# Designing a minibinder for an archaeal DUF3467 protein

The target is a DUF3467 domain-containing protein from Archaea.

Target sequence: MAKKEKSAGEKKQVPQFEVLVDEQNQVAKFANSVKIWHTPFEFYLDFGQFIPGTNKIKVNARIVITPQHAISLRNAILDNIAKYEAQFGKIKDIASMRSSMQEKEKKEMREQTSEYVG

Starting minibinder: GLERQIEEALADAGEFSPRAKEVIASFVRADVAQAEANPLIGYITVVNLGDDPDTQPRVRIDLTRNADGSLSLEIEKL

Structure prediction before any mutation:
């Protein structure tokens, strides 16, 4: 009787650098609010979004990193921005177009609520 | 006091609607309370890039702890 263990005898090495993504993180969460603060020991970064119709922000991620890692994060972000701009142009160009569209949409969608006197 | 500091920082930052000023003030009060509760916090930066200028104003808020322990507030319209 031939055994399947001939092929099972060759073990696959799982890479030590494998990235695992939890179920709750499978879809990226939007953030339009960033809050950063530090103590002598660590940096905190909050990424959140406005709750529609309120003055409240839902914090979707709070991350704590060391001061050394904060320096590395700064450099990585700056490097990624530089590469992005080299390929797509200055971010102001893209942000100006999006901001203008958003202002038009809000103007067209909104009625002046300040006309209501309670 | 804090409310006068907020009013001055908002006036320096540019034009905001009355509703946007209320929203920003509520964020500043929360950040000040946080910094007062933890004297180890040296600096808080907030960048809000909301879509609605009245309820979700685009603003940068900086709260700095000075050497004497007092807090300084700066607001910038984005």
């Amino acid at each position: 009787m031939a055994k399947k263990e001939k092929s099972a005898g060759e073990k696959k090495q799982v890479p030590q650098f494998e990235v695992l993504v939890d179920e709750q993180n499978q879809v990226a969460k939007f953030a339009n609010s960033v809050k950063i603060w530090h103590t002598p020991f660590e940096f905190y970064l909050d990424f959140g979004q406005f709750i529609p119709g309120t003055n409240k922000i839902k914090v979707n991620a709070r991350i704590v990193i060391t001061p050394q890692h904060a320096i590395s994060l700064r450099n990585a972000i700056l490097d990624n921005i530089a590469k992005y701009e080299a390929q797509f142009g200055k971010i102001k160009d893209i942000a100006s177009m999006r901001s203008s569209m958003q202002e038009k949409e809000k103007k067209e969608m909104r009625e002046q609520t300040s006309e209501y006197v309670g | 006091g804090l409310e006068r500091q907020i009013e001055e920082a908002l006036a320096d930052a540019g034009e905001f609607s009355p509703r946007a000023k209320e929203v920003i003030a509520s964020f500043v009060r929360a950040d000040v309370a946080q910094a007062e509760a933890n004297p180890l916090i040296g600096y808080i930066t907030v960048v809000n890039l909301g879509d609605d200028p009245d309820t979700q104003p685009r603003v940068r808020i900086d709260l700095t702890r000075n050497a004497d322990g007092s807090l300084s507030l700066e607001i910038e319209k984005l």

All structures and binding outcomes here are computed predictions, not measurements.

## The binder's second helix and the loop after its first strand

Is the D31E/Q56N variant predicted to be an improvement or a regression over the starting design? A regression. In the binder's second helix, E31 keeps the salt bridge that aspartate makes to target K35 and adds packing against it. In the loop, N56 still lies against target F50 and now meets P52 too. Binder V23, V47 and T55 also gain contacts, so the contacts do not explain the decline. The starting design remains the parent, the design on which the next variant is built.

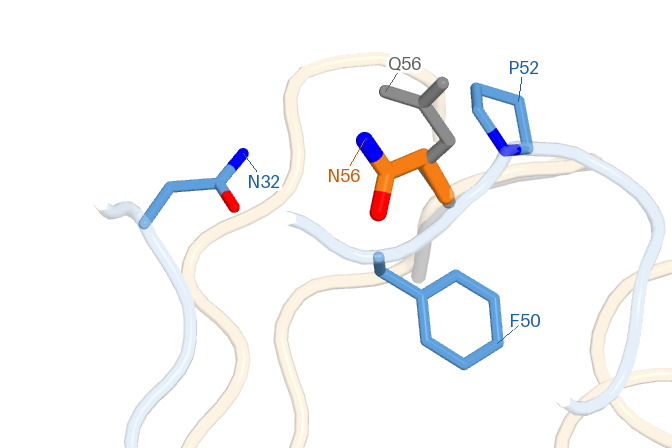
Q56N near target N32, F50 and P52, with the old binder overlaid on the new pose, the old side chain gray, the new one orange and target residues blue. These views use one predicted model apiece and draw its polar contacts as dashes; the discussion ignores those that don't recur across predictions.

How does V23H/F27Q stack up against the parent on predicted binding? Roughly level, so the parent stays. Both substitutions lie in the second helix. H23 rests on target N55 as valine does, but Q27 gives up phenylalanine's packing against target F50, N55 and I57 and only grazes I57. The aromatic ring appears dispensable, at least alongside H23.

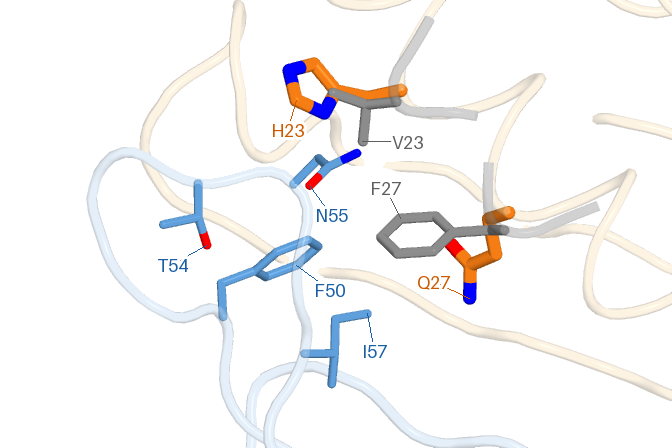
V23H and F27Q beside target F50, T54, N55 and I57.

## The paired strand and its flanks

Would I44E/L49F be expected to outcompete the parent for the target? No, plausibly it would lose. Position 44 is in the binder's first strand, which pairs with a target strand. Glutamate there keeps isoleucine's contacts with target K35 and W37 and adds a salt bridge to K35. In the following loop, F49 retains the backbone hydrogen bond to target N32 and adds packing there.

Meanwhile, binder Q34 trades its hydrogen bond to target K35 for contact with W37, and binder L40 comes off target P40. A new salt bridge may simply displace an existing partner, though either substitution could be responsible.

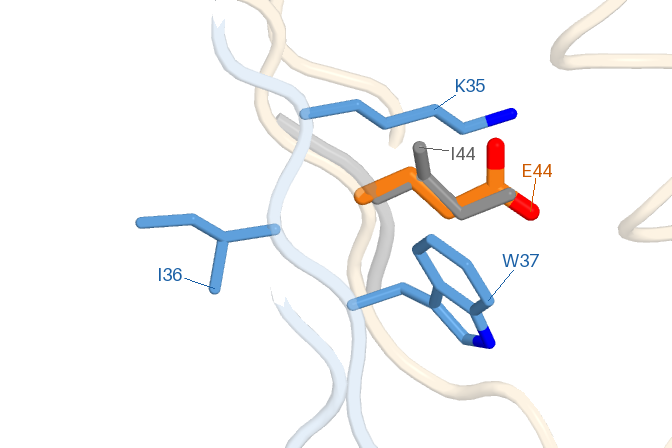
I44E alongside target K35, I36 and W37.

With Y43G/V46M, does the binder become less sticky toward the target? No, it is predicted to become far stickier, and this variant becomes the parent. Both positions are in the first strand. Tyrosine 43 only brushes target I36, W37 and H38, whereas glycine forms a backbone hydrogen bond with H38. M46 exchanges valine's packing on target K35 for glancing contact with S33, V34, K35 and I57. Removing a bulky ring may let the strands settle together, but methionine's share cannot be separated out.

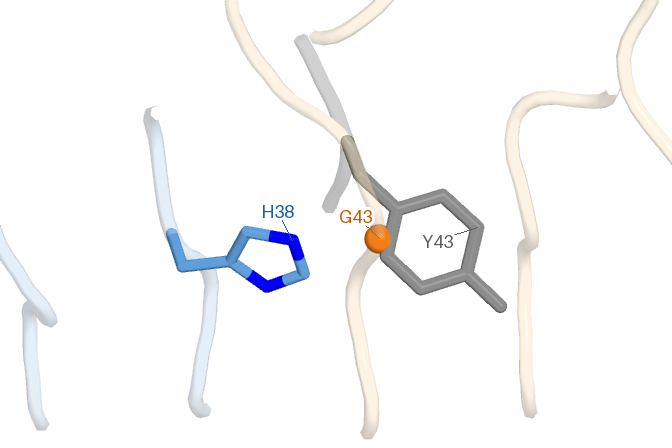
Y43G next to target H38.

In modelled binding, is L40D/G43A a step forward or back? Neither; it performs on par and is not kept. In the loop before the strand, D40 sits against target T39 and P40 just as leucine does, suggesting that this spot does not demand a hydrophobic residue. A43 preserves glycine's backbone bond to target H38, so there seems to be room for a methyl group.

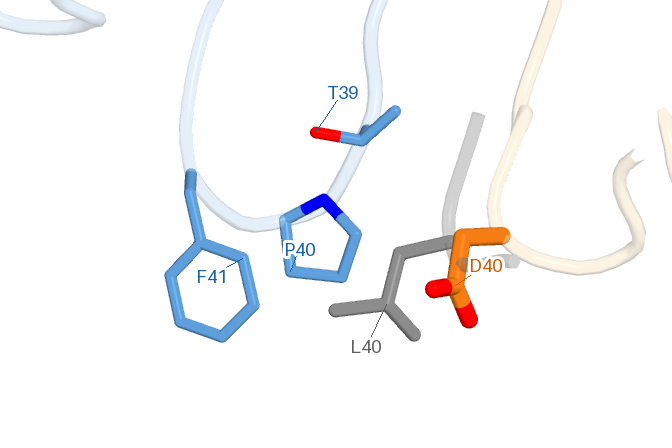
L40D by target T39, P40 and F41.

Where does Q34W/G50T stand relative to the parent? Far behind it in predicted binding. On the second helix, W34 replaces glutamine's hydrogen bond to target K35 with packing on W37. In the loop after the strand, T50 presses on target N32 and F50, which glycine hardly reaches. Binder S26, F27 and M46 gain contacts as well, to no avail. Tryptophan may be too bulky, or the loop may need a backbone shape that glycine adopts more easily than threonine.

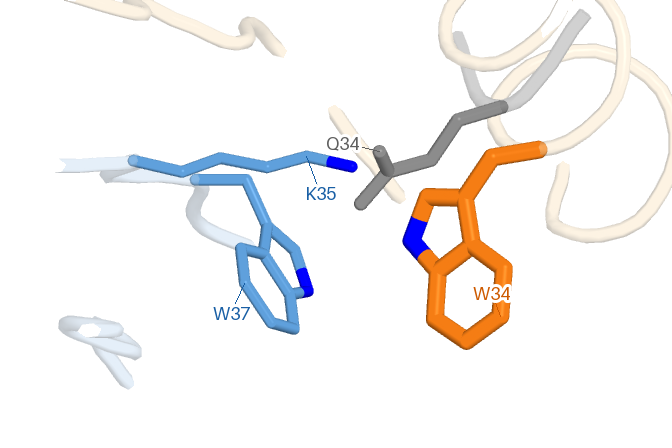
Q34W with target K35 and W37.

Would I41S/G43M beat the parent to the target? No, it is predicted to lose by a wide margin. Just before the strand, binder I41 lies against target W37, while the small, polar serine only skims W37 and H38. M43 lacks glycine's backbone bond to target H38, and binder L40 loses contact with target T39. This end of the interface seems to loosen, whether from lost hydrophobic cover on the tryptophan, crowding at binder position 43, or both.

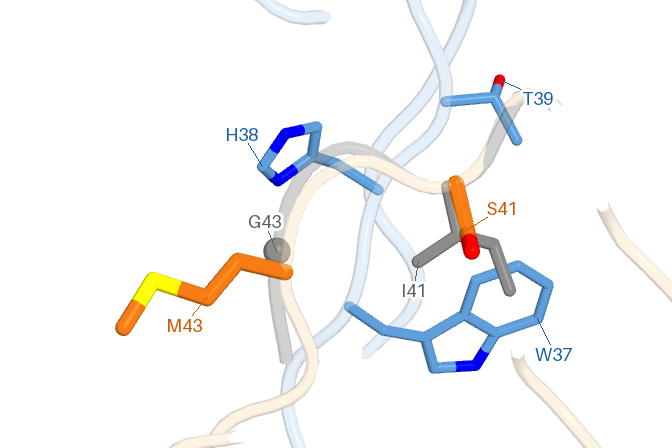
I41S and G43M near target W37, H38 and T39.

Does Q34H/G42W weaken the binder's hold? No, the computed hold is about equal, and the parent is unchanged. Histidine is both polar and aromatic, and H34 keeps glutamine's hydrogen bond to target K35 while adding contact with W37. In the strand, W42 maintains the backbone bond to target H38 and lays its ring against H38 and P40. Binder position 42 apparently has room for a large side chain, but the extra packing brings no evident benefit.

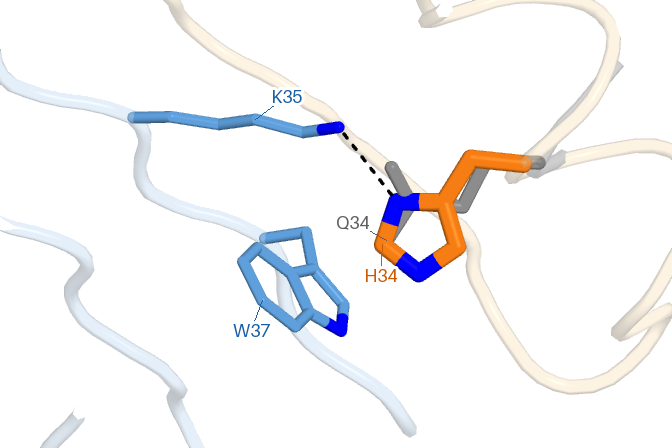
Q34H beside target K35 and W37.

## The loop facing target N32 and F50 to T54

Is L49Q/T55I an improvement or a regression in predicted binding? An improvement, and both loop substitutions join Y43G/V46M in the new parent. Q49 makes the same backbone bond to target N32 as leucine. Binder T55 has only faint contact with target F50, T54 and N55, while isoleucine settles against G53 and T54. A larger nonpolar side chain may suit the backbone left accessible at a target glycine. That is the visible change, although Q49 could also contribute.

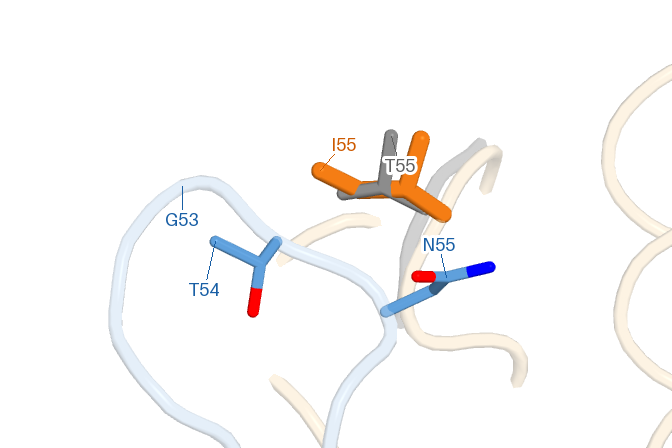
T55I against target G53, T54 and N55.

How does G50M/L78Y compare with this new parent? It falls behind in the prediction. M50 leans on target F50, which glycine scarcely contacts. At the binder's C terminus, leucine's slight touch on target R98 gives way to a tyrosine with no consistent partner.

The binder also shifts on the target. Its F27 and M46 gain packing, but its I55 leaves target T54 and its Q56 loses hydrogen bonds to the backbone of target I51 and T54. A side chain at binder position 50 may disturb the rest of the loop, though L78Y is not ruled out.

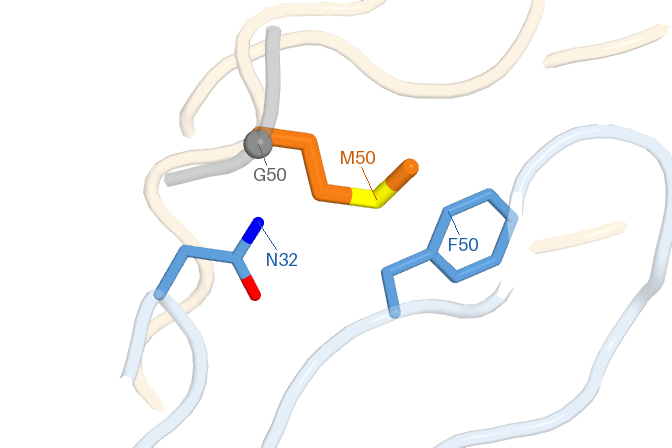
G50M near target N32 and F50, with the old binder overlaid on the new pose.

Would G42A/Q56N win a contest with the parent for the target? No, it is expected to lose heavily. A42 keeps the strand's bond to target H38 and adds packing there. N56 still touches target F50 but lacks glutamine's hydrogen bonds to the backbone of I51 and T54. Binder I55 also slips off target T54, and new packing by binder V23, F27 and M46 does not compensate. Since position 42 accepts even tryptophan, the likelier cause is that asparagine, one methylene shorter, cannot place its amide as glutamine does.

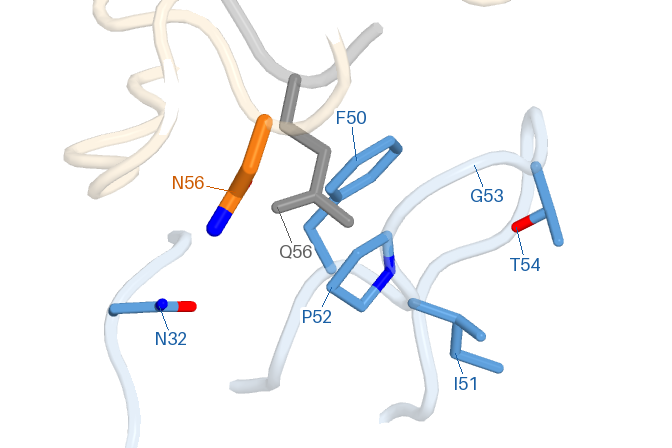
Q56N with target N32 and F50 through T54.

## Along the strand and the contacts on either side

Is the binder any less sticky with F27L/G43A? Yes, it is predicted to be less sticky. On the helix, L27 loses phenylalanine's packing against target F50 and I57, keeping only a light touch on I57. A43 retains the backbone bond to target H38, and binder M46 gains contact with target K35. The lost ring is a tempting explanation, but the earlier variant with Q27 holds level, as does the earlier one with A43. The contacts leave this result unresolved.

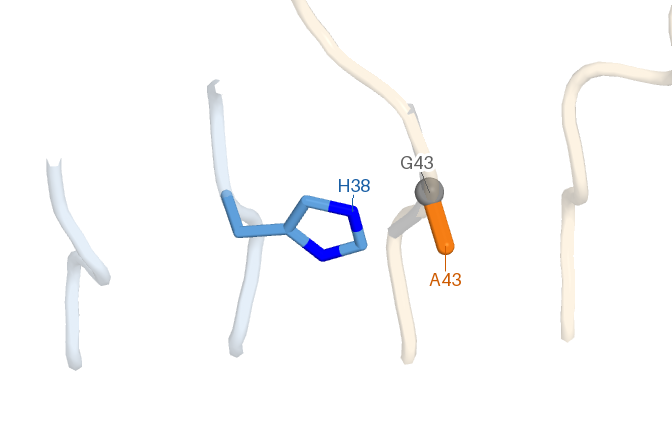
G43A next to target H38.

Does L40I/Q56L improve on the parent or regress? It regresses sharply in modelled binding. Before the strand, I40 keeps leucine's contact with target T39 but not P40. L56 still packs against target F50, yet its hydrocarbon side chain cannot hydrogen bond to the backbone of I51 and T54. Binder I55 moves from target T54 to F50, binder N48 loses that phenylalanine, and binder M46 picks up target I57. Every replacement of binder Q56 so far accompanies a decline, suggesting that both its length and its amide matter.

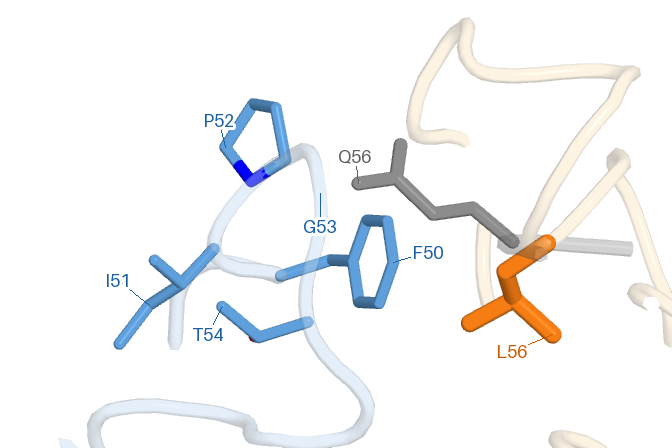
Q56L facing target F50 through T54.

How does G43Y/V47N measure up to the parent? Far behind it, by prediction. Both strand positions keep their backbone bonds, Y43 to target H38 and N47 to target V34, and the tyrosine even adds packing on H38. A missing hydrogen bond therefore cannot be the explanation. Bulk at binder position 43 again goes with the poorer design, perhaps through strain, while asparagine generally favors a strand less than valine does.

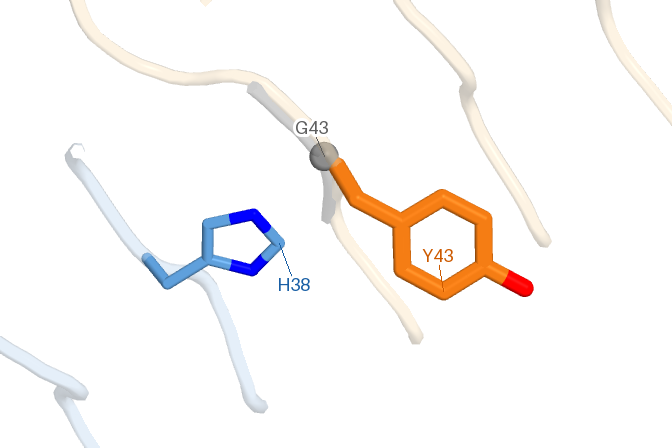
G43Y beside target H38.

Would F27M/I55V outcompete the parent? Plausibly not; the predictions look evenly matched, and the parent stays. On the helix, M27 retains phenylalanine's contact with target F50 but lets go of I57. In the loop, V55 retains isoleucine's contact with target T54 but not G53. Both side chains remain nonpolar, and the packing they preserve appears to be enough.

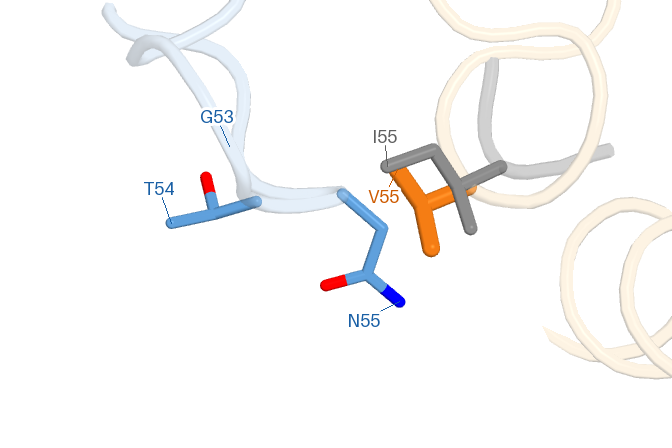
I55V near target G53, T54 and N55.

With Q34M/N48L, does the binder lose any stickiness? No, it is computed to be about as sticky, and neither substitution is carried forward. On the helix, M34 swaps the hydrogen bond to target K35 for packing against K35 and W37. At the strand's end, L48 swaps the hydrogen bond to target S33 for packing and stays against F50. Binder M46 and V47 gain contact with target K35 and V34, respectively. Nonpolar contact seems able to stand in for these hydrogen bonds.

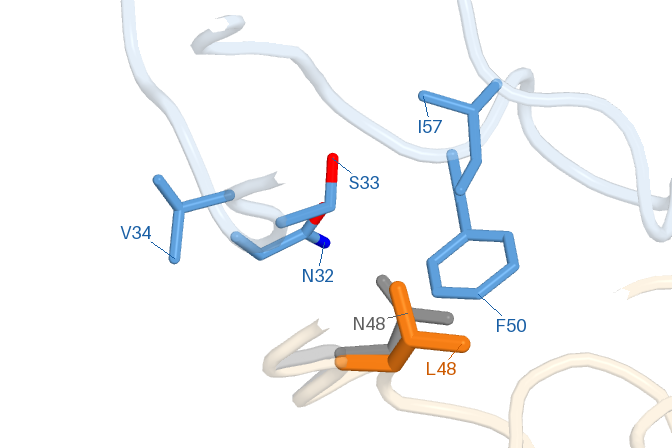
N48L among target N32, S33, V34, F50 and I57.

Is V47R/Q49L a gain or a loss for predicted binding? A loss. R47 in the strand keeps valine's backbone bond to target V34, and L49 in the loop keeps glutamine's to target N32. Binder M46 gains packing on target K35, so the contacts offer no clear cause. Branched valine may support the strand better than arginine, or restoring leucine may undo part of the earlier gain from L49Q/T55I.

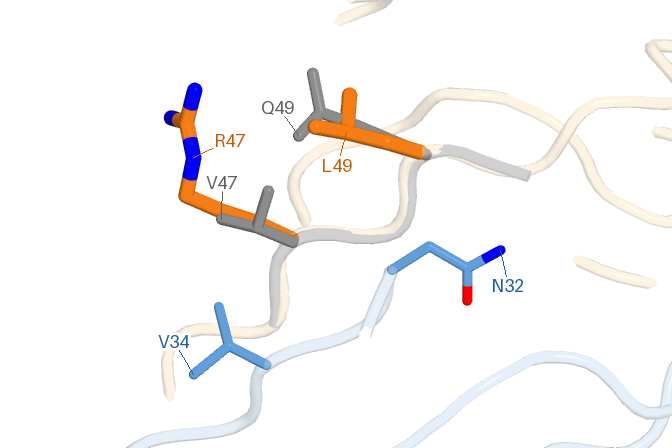
V47R and Q49L opposite target V34 and N32.

## The interface as a whole

The best design is Y43G/V46M/L49Q/T55I, which is predicted to bind far better than the start and has a confidently modelled interface.

Final sequence: GLERQIEEALADAGEFSPRAKEVIASFVRADVAQAEANPLIGGITMVNQGDDPDIQPRVRIDLTRNADGSLSLEIEKL

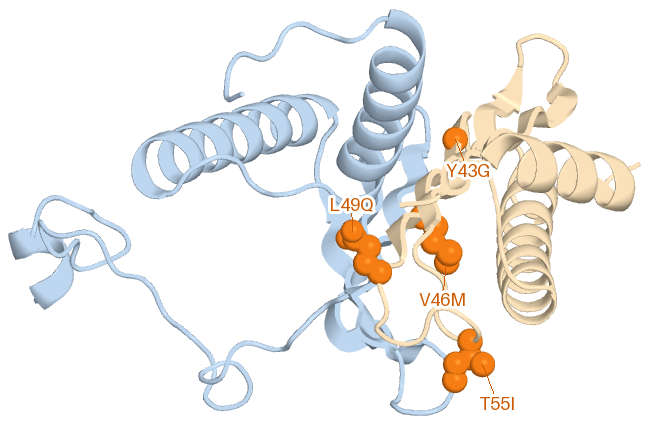
The final complex, with the target pale blue, the binder pale orange and side chains that differ from the start as orange spheres.

What does this target want from a binder? The predictions favor a strand whose backbone pairs with target N32, V34, I36 and H38, here through binder positions 42 to 49. They favor a very small residue at 43, with glycine the safest, while 42 tolerates bulk. Nonpolar I41 and I44 cover target W37, and V47 seems worth keeping. From the helix, binder D31 and Q34 engage target K35, although histidine or methionine can serve at 34.

In the binder's following loop, the predictions favor glutamine at 49, glycine at 50, isoleucine or valine at 55 against target T54, and especially glutamine at 56, reaching the backbone of target I51 and T54. They argue against large residues at binder position 43, a side chain at 50, and shortening Q56 or removing its amide. Because the substitutions come in pairs, each preference is an inference. Extra contacts alone are a poor guide, since several variants gain them and are still predicted to bind less well.